# Variants of a minibinder against an Oceanispirochaeta pentapeptide repeat protein

A tyrosine, set in a loop between a short strand and a leucine-rich helix, was the most distinctive residue of our site. It lay near the C-terminal end of the target, a pentapeptide repeat-containing protein from Oceanispirochaeta.

Here is the target sequence, which may be one domain of the protein: MQNLNDPDMEDWEDEFFENIILTHSDLSGKTFQDCQFKSCRISDSLLRGSSFRNCLFEECELTLLKVDNAGFSNCQFTESMLQGINFSECNTPLFYPDFEKCEIRHCFFSNMDLKKKVFRDSKFQDCEFFRIDFREADFSRTAFSETPFSECDLRKANFTEARGYTIQPEQNKLRGAVFSYPDVTALLAPLGIVIKD

And here is the starting minibinder, 82 residues long: MDWVIDAELPDEEGGEPRYTVRITARRNPADPDRVDLRIRIRNKKTGGDMEIHAPVPAEGAEERARELIEDLAPLARLALPD

Here is the predicted structure of the unmutated complex.
């Protein structure tokens, strides 16, 4: 069983971590490259300056993490839950993950380049997207609640079969974006119109 | 057989055409009672556009498509301004 708390281990490469449970742990400054995390639960922990590159997180639960200056470069989250994380504090040029079949709650994202990234088949609850380049991003089949997009570039973004999004057309770039009826009528919210059926 | 509708929408009732609308219809290969509509709306002045997918019953699909053009007119004006 790998010991992620080992103070003498700073760098991991090509490792497989399964069923790891960490709470109130300090993983600051640690580097993970080409690693896989399966069914891991990490909560209330410090990831300051940590670096994850080309890592896969599958069926993981990540909650209340301090991610100041952390990187998540080309990482993939599948069937995972993320909660209470301020990703805007990451080293944002090194933050470009994909999400599929994930539940993301109370997370904040801002000032990022997430062009062509994947956020499909997922759920975002009580999150916020502020000043993000989402051109050609894939939000297909993703549900949103209480999750505004503000000052985002959504050109050519894919919202087919997505629902519950809060997007004010005057505050976001939408040219070429793809939506599904009837959920696209949510864009009429600035007019106070409610479409029933 | 698949079909296409091309239409235009004015900026206001009775006004000059401002938006082009193209609806492409394709039968759903898994469900013959359904047609998948792909609705593309473009502002003629700015080139701004958007695309809306709408599955509808195959019976009456063309009439429903024309109704959707009218139902979506407020959205076009809000989302694709000059």
């Amino acid at each position: 069983m790998q010991n992620l708390n080992d103070p003498d281990m700073e760098d991991w490469e090509d490792e497989f971590f399964e069923n790891i449970i960490l709470t109130h742990s300090d993983l600051s400054g640690k580097t993970f490259q080409d690693c896989q995390f399966k069914s891991c639960r990490i909560s209330d922990s410090l990831l300051r300056g940590s670096s994850f590159r080309n890592c896969l997180f599958e069926e993981c639960e990540l909650t209340l993490l301090k991610v100041d200056n952390a990187g998540f470069s080309n990482c993939q989250f599948t069937e995972s839950m993320l909660q209470g994380i301020n990703f805007s504090e990451c080293n944002t040029p090194l933050f470009y993950p994909d999400f599929e079949k994930c539940e993301i709650r109370h997370c904040f994202f801002s000032n990022m380049d997430l062009k062509k990234k994947v956020f499909r088949d997922s759920k975002f609850q009580d999150c916020e997207f502020f000043r993000i380049d989402f051109r050609e991003a894939d939000f297909s089949r993703t549900a949103f609640s209480e999750t505004p997009f503000s000052e985002c570039d959504l050109r050519k973004a894919n919202f087919t079969e997505a629902r519950g999004y809060t997007i004010q057309p005057e505050q976001n770039k939408l040219r070429g974006a793809v939506f599904s009826y009837p959920d696209v009528t949510a864009l009429l919210a600035p007019l106070g119109i409610v479409i029933k059926d | 057989m698949d079909w296409v509708i091309d239409a235009e929408l004015p900026d206001e009732e009775g006004g000059e055409p401002r938006y082009t609308v193209r609806i492409t219809a394709r039968r759903n290969p898994a469900d013959p009672d359904r047609v998948d509509l792909r609705i593309r709306i473009r502002n003629k002045k700015t080139g701004g556009d958007m695309e809306i997918h709408a599955p509808v019953p195959a019976e009456g699909a063309e009439e429903r498509a024309r109704e959707l053009i009218e139902d979506l007119a407020p959205l076009a004006r809000l989302a694709l301004p000059d």

Nothing was measured at the bench: both the structures and the changes in binding were computed. Every mutation was made in the binder, and each variant was built on the running best and compared with it. We began with the starting design, which had no reliable placement on the target.

1. The first variant carried p.His53Tyr, a larger aromatic ring on the binder's fourth strand, where the histidine had no assignable partner. Introducing it was predicted to lower binding. The tyrosine variant could not be placed reliably either, so no contact explained the decline, and the start remained the running best.

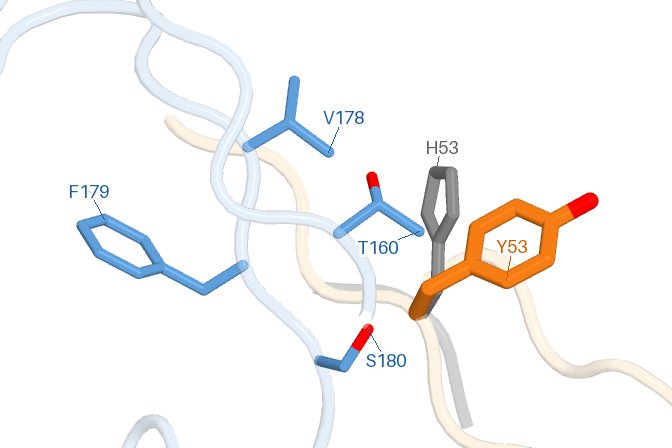
Binder mutation p.His53Tyr, with the old side chain in gray, the new one in orange, and target Thr160, Val178, Phe179 and Ser180 in blue. Here and below, any dashes link polar atoms that lie close in one sampled model; a bond that most other predictions lack is treated as absent in the text.

2. This variant combined p.Ile52Met on that strand with p.Leu72Glu and p.Leu75Asn on the binder's helix, all at positions with undefined contacts. The trio was expected to make the binder less potent than the running best, and was dropped. Its placement stayed uncertain, though making two leucines polar may have removed useful hydrophobic surface.

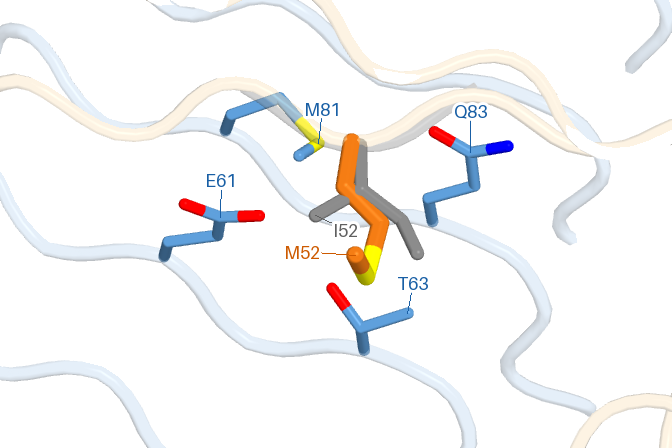
Binder mutation p.Ile52Met, with the old binder laid onto the new pose, and target Glu61, Thr63, Met81 and Gln83.

3. Next came p.Glu51Thr on the strand, with p.Leu68Glu and p.Ala79Leu on the helix, again without known partners. Together they weakened predicted binding and were set aside. The strand had lost a charge while the helix gained both charge and bulk, but there was no dependable complex to tell us which mattered.

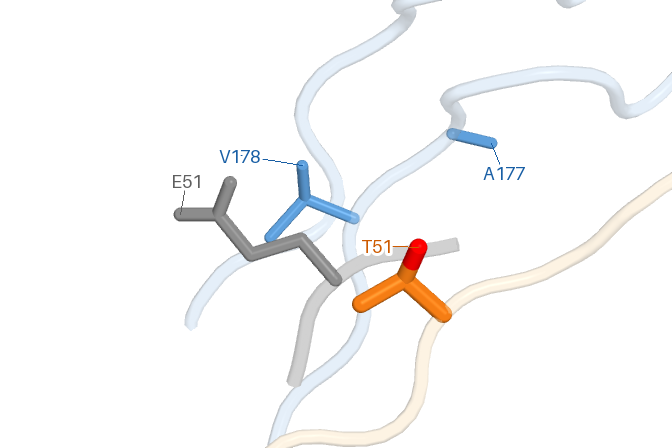
Binder mutation p.Glu51Thr, with target Ala177 and Val178.

4. With p.Asp49Glu, an acidic strand residue of unknown contacts grew by one methylene group. Taken alone, this variant was predicted to bind less tightly than the running best, so the aspartate stayed. The charge was unchanged, and the uncertain structure offered no explanation.

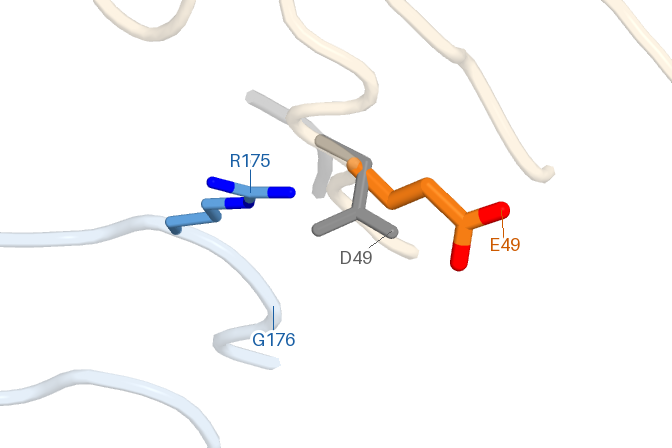
Binder mutation p.Asp49Glu, with target Arg175 and Gly176.

5. Here p.Asp49Lys and p.Glu51Arg reversed two charges on the strand, and p.Ala54Leu added bulk further along. None of the old residues had an established partner. Computed binding strength seemed lower than for the running best, which stood. No trustworthy arrangement emerged, and the effects of charge and size could not be separated.

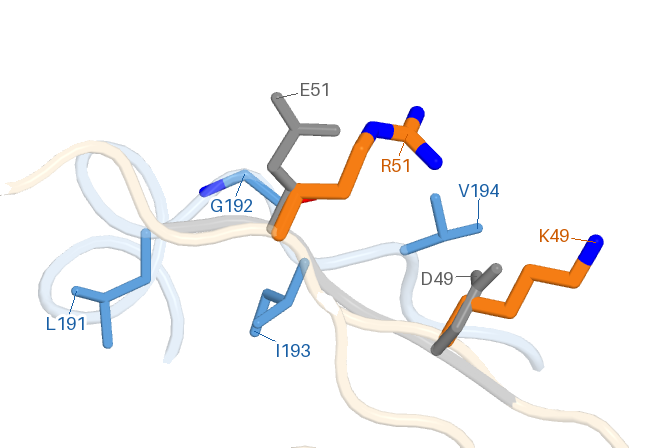
Binder mutations p.Glu51Arg and p.Asp49Lys, with the old binder laid onto the new pose, and target Leu191, Gly192, Ile193 and Val194.

6. This variant put p.Gly48Tyr and p.His53Val on the strand and p.Leu75Trp on the helix, where contacts were still undefined. The mutations compromised predicted affinity and were discarded. Two large aromatic rings may have been hard to accommodate, but without a settled placement that remained a guess.

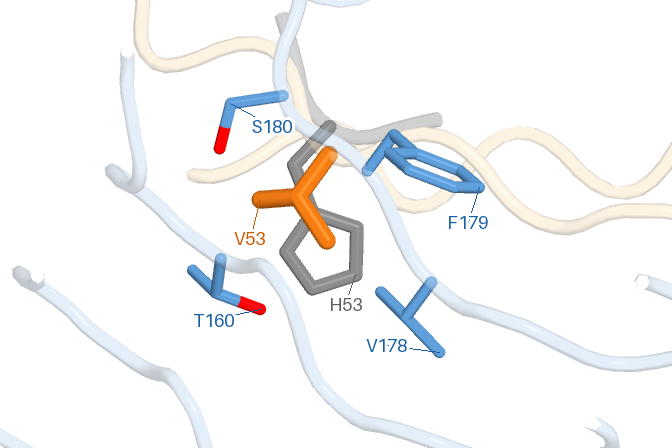
Binder mutation p.His53Val, with target Thr160, Val178, Phe179 and Ser180.

7. On the helix, p.Ala79Val added two methyl groups to an alanine with no assignable contact. Introducing it was predicted to raise binding, and this became the running best. The binder now had a defined position, with its Val79 against target Leu174 and its fourth strand paired, backbone to backbone, with the target from Gly176 to Tyr181. Valine plausibly filled a small hydrophobic space that alanine could not. Leucine had been tried here in variant 3, but only alongside other mutations.

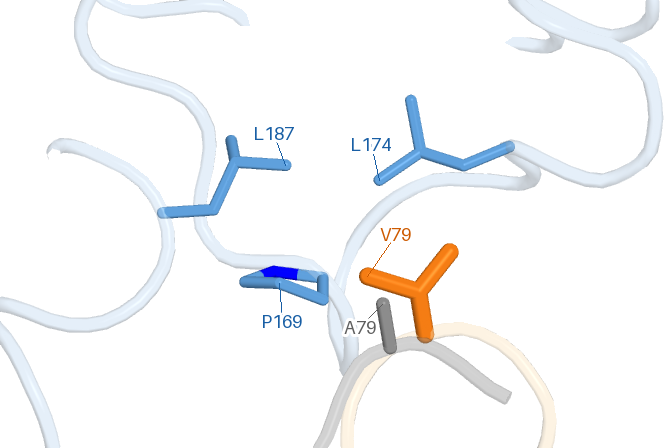
Binder mutation p.Ala79Val, with target Pro169, Leu174 and Leu187.

8. Then came p.Asp49Glu, p.Glu51Thr and p.Val79Ile. Binder Asp49 had made a backbone hydrogen bond with target Gly176, Glu51 had paired with target Ala177 and Phe179 while resting on Val178, and Val79 had touched target Leu174. The set was expected to render the binder far less potent, and was dropped. The defined placement vanished. Isoleucine may have crowded target Leu174, though p.Asp49Glu had already been unfavorable on its own.

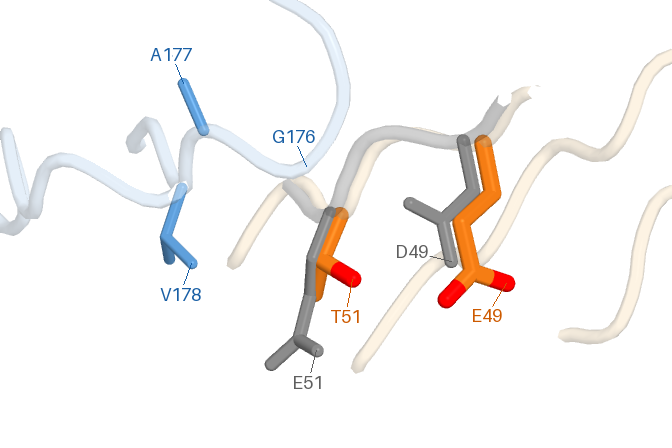
Binder mutations p.Glu51Thr and p.Asp49Glu, with target Gly176, Ala177 and Val178.

9. The mutation p.His53Gln replaced a residue that lay against target Thr160 and Val178 and shared backbone hydrogen bonds with target Phe179 and Tyr181. It greatly weakened modelled binding, so histidine was kept. The variant no longer docked convincingly. Glutamine offered the same backbone groups, which suggested that the ring itself mattered, and the earlier decline with tyrosine hinted that not just any ring would serve.

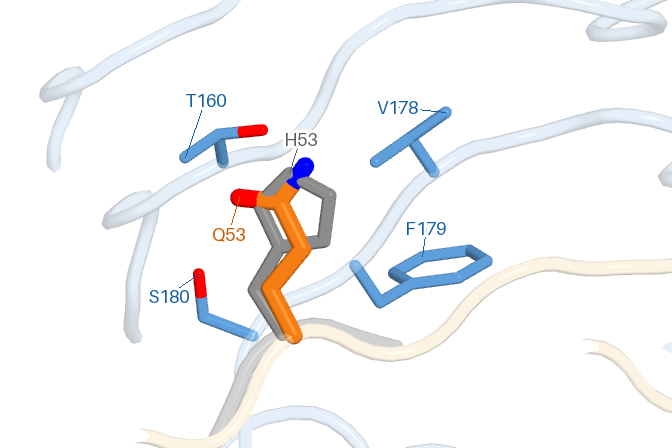
Binder mutation p.His53Gln, with target Thr160, Val178, Phe179 and Ser180.

10. This variant joined p.Glu51Asp, p.Ala54Leu and p.Leu75Val. Binder Glu51 had sat in the strand pairing beside target Val178, Ala54 had just grazed target Tyr181, and Leu75 had nestled against Val184, Leu187 and Leu188 on the target's helix. Taken as a whole, the variant was predicted to bind far less tightly, and it was not kept. Its contacts could not be assigned. Aspartate's poor fit to strands and crowding near target Tyr181 were both possible causes.

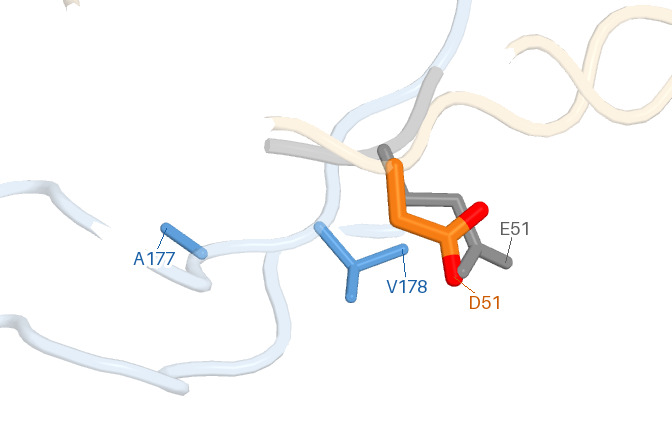
Binder mutation p.Glu51Asp, with the variant laid onto the earlier design's pose, and target Ala177 and Val178.

11. Next were p.Lys45Arg, p.Asp49Thr and p.Glu51Ile. The lysine, in a binder loop, had made no lasting contact, while the two acidic residues had bonded through their backbones to target Gly176, Ala177 and Phe179. Computed binding strength seemed far lower than for the running best, which stayed. No reliable complex remained. Every variant replacing binder Asp49 had so far fared worse, making that mutation a suspect, though it was not isolated here.

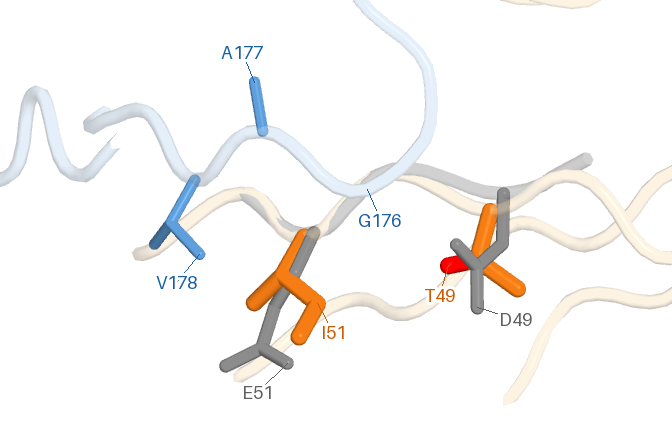
Binder mutations p.Glu51Ile and p.Asp49Thr, with target Gly176, Ala177 and Val178.

12. The single mutation p.Glu51Thr replaced the glutamate that paired with target Ala177 and Phe179 and leaned on Val178. It boosted predicted affinity and joined p.Ala79Val in the running best. Threonine kept the same partners, while binder Thr46 lost a hydrogen bond to target Arg175 and binder His53 lost touch with target Val178, so the contacts did not explain the gain. Perhaps threonine's preference for strands steadied the pairing. The declines in variants 3 and 8, and with strand-favoring isoleucine in variant 11, may then have reflected the accompanying mutations.

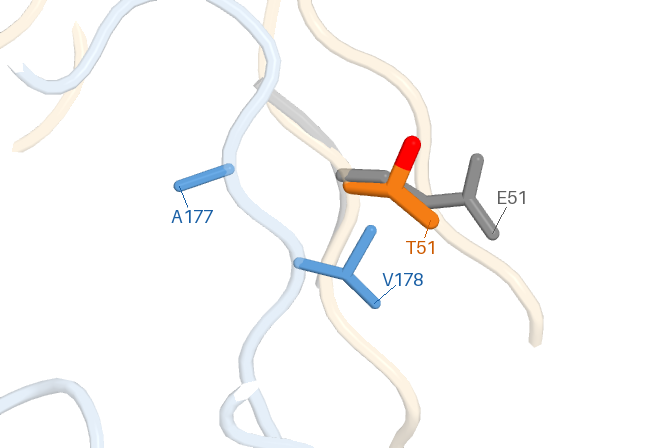
Binder mutation p.Glu51Thr, with target Ala177 and Val178.

13. With p.Ala54Leu, a larger side chain replaced a strand alanine that now sat against target Tyr181. Introducing it was predicted to lower binding sharply, and alanine stayed. The binder lost its defined position, probably because there was little room beside the tyrosine. That reading also fitted variants 5 and 10, which carried the same leucine.

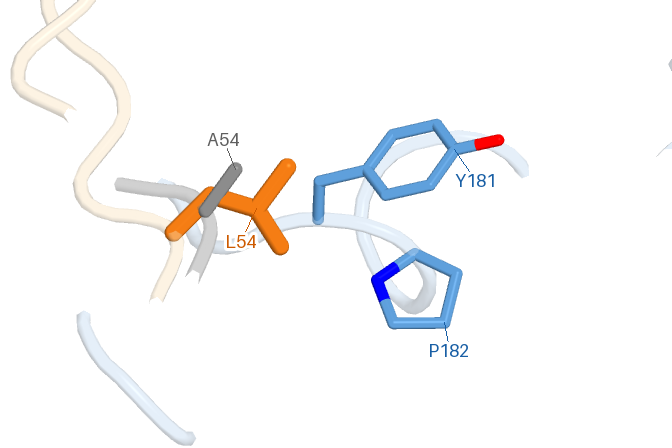
Binder mutation p.Ala54Leu, with the variant laid onto the earlier design's pose, and target Tyr181 and Pro182.

14. This variant brought together p.Asp49His, p.Ile52Thr and p.Asp71Tyr. On the binder's strand, Asp49 had bonded to target Gly176, and Ile52 had touched target Ser180, Tyr181 and Val184. On its helix, Asp71 had touched target Ile195. The combination was expected to leave the binder far less potent, and was discarded. Its placement became uncertain. A hydroxyl at position 52 may have been costly to bury, but either other mutation could have contributed.

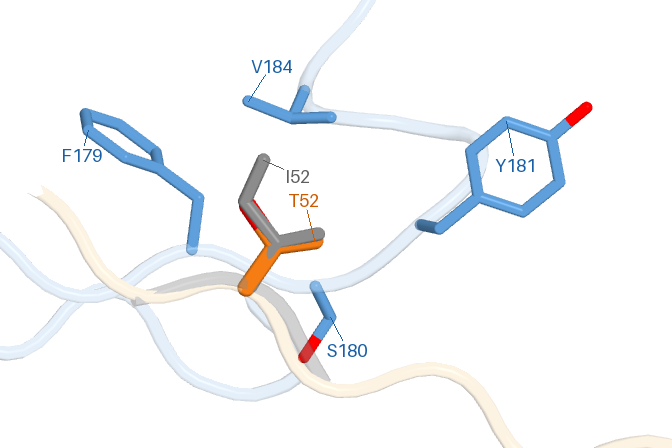
Binder mutation p.Ile52Thr, with target Phe179, Ser180, Tyr181 and Val184.

15. On the helix, p.Leu72Tyr replaced a leucine that had rested against target Tyr181. It severely weakened modelled binding, so leucine was retained. No dependable contacts were left to inspect. The longer, rigid ring probably did not fit where the binder's helix met the target's tyrosine.

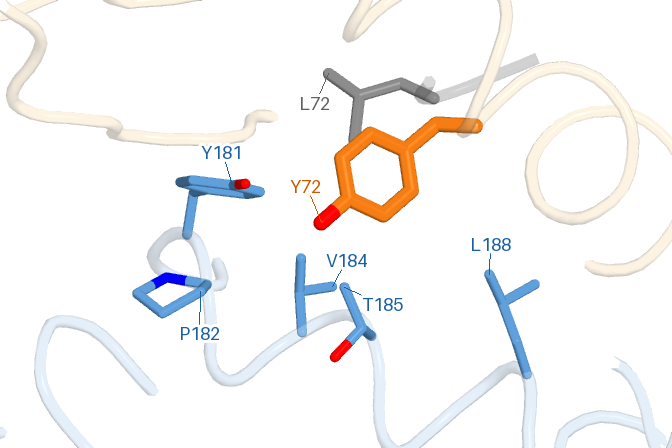
Binder mutation p.Leu72Tyr, with target Tyr181, Pro182, Val184, Thr185 and Leu188.

16. Then came p.Ile52Val, p.Asp71Arg and p.Leu75Val. Binder Ile52 had contacted target Ser180, Tyr181 and Val184, Asp71 had lain against target Ile195, and Leu75 had met target Val184, Leu187 and Leu188. Taken together, they were predicted to tighten binding, and all three entered the running best. Val52 now touched target Phe179, Ser180 and Tyr181, while Val75 kept only target Leu188. Arg71 formed a salt bridge with target Asp197 and a hydrogen bond to the backbone of target Lys196, although binder Arg64 lost its hydrogen bond to target Tyr181. Reversing the charge near the target's acidic end was an appealing explanation, but the smaller valines may also have eased the fit, and no variant separated these effects.

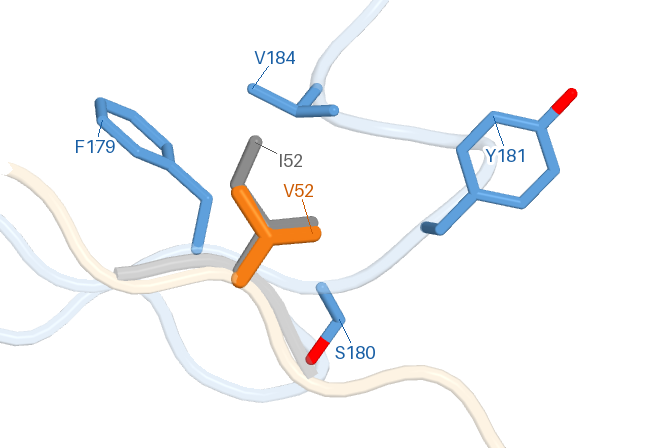
Binder mutation p.Ile52Val, with target Phe179, Ser180, Tyr181 and Val184.

17. In the loop after the binder's helix, p.Pro81Glu replaced a proline that only brushed target Arg175. Predicted binding strength seemed about level with the running best, and the mutation was not carried forward. The glutamate gained a backbone hydrogen bond to target Arg175. So close to the chain's end, that bond may have been offset by added flexibility or competition from water.

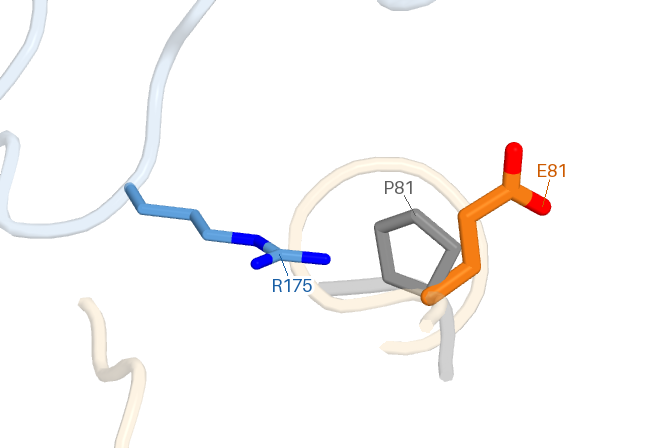
Binder mutation p.Pro81Glu, with target Arg175.

The best design overall was variant 16, which carried p.Glu51Thr, p.Ile52Val, p.Asp71Arg, p.Leu75Val and p.Ala79Val. Its interface was modelled with confidence, and its predicted binding was far better than that of the start.

Here is its sequence: MDWVIDAELPDEEGGEPRYTVRITARRNPADPDRVDLRIRIRNKKTGGDMTVHAPVPAEGAEERARELIERLAPVARLVLPD

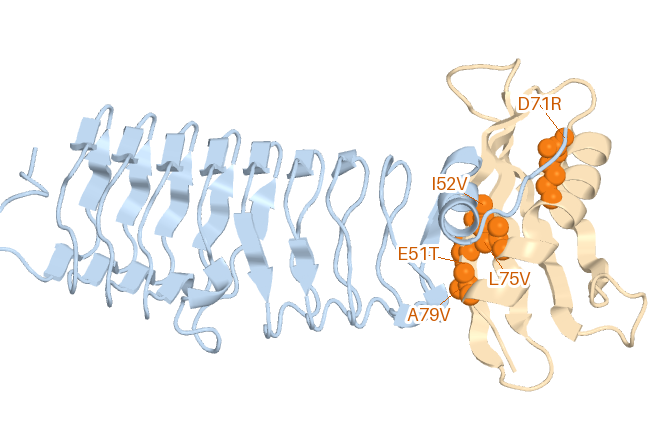
The whole final complex, with the target in pale blue, the binder in pale orange, and the side chains that differ from the start as orange spheres.

So what did this target want from a binder? The predictions favored, first, a strand at binder positions 49 to 53 whose backbone paired with the target from Gly176 to Tyr181. Along it they preferred aspartate at 49, threonine at 51 beside target Val178, and histidine at 53 against target Thr160. Hydrophobic Met50 and Val52 of the binder covered target Phe179.

Second, they favored a helix with an aliphatic face. Binder Leu68 and Leu72 met target Tyr181, binder Pro74, Val75 and Leu78 gathered around target Leu188, and valine at 79 reached target Leu174. Just beyond the helix, binder Leu80 rested on target Arg175. Arginine at 71 complemented target Asp197, though its benefit was seen only in combination.

Finally, the predictions argued against replacing binder Asp49 or His53 and, more tentatively, against making the hydrophobic positions polar. They argued strongly against added bulk around target Tyr181, where they favored a small alanine at binder position 54 and leucine over tyrosine at 72.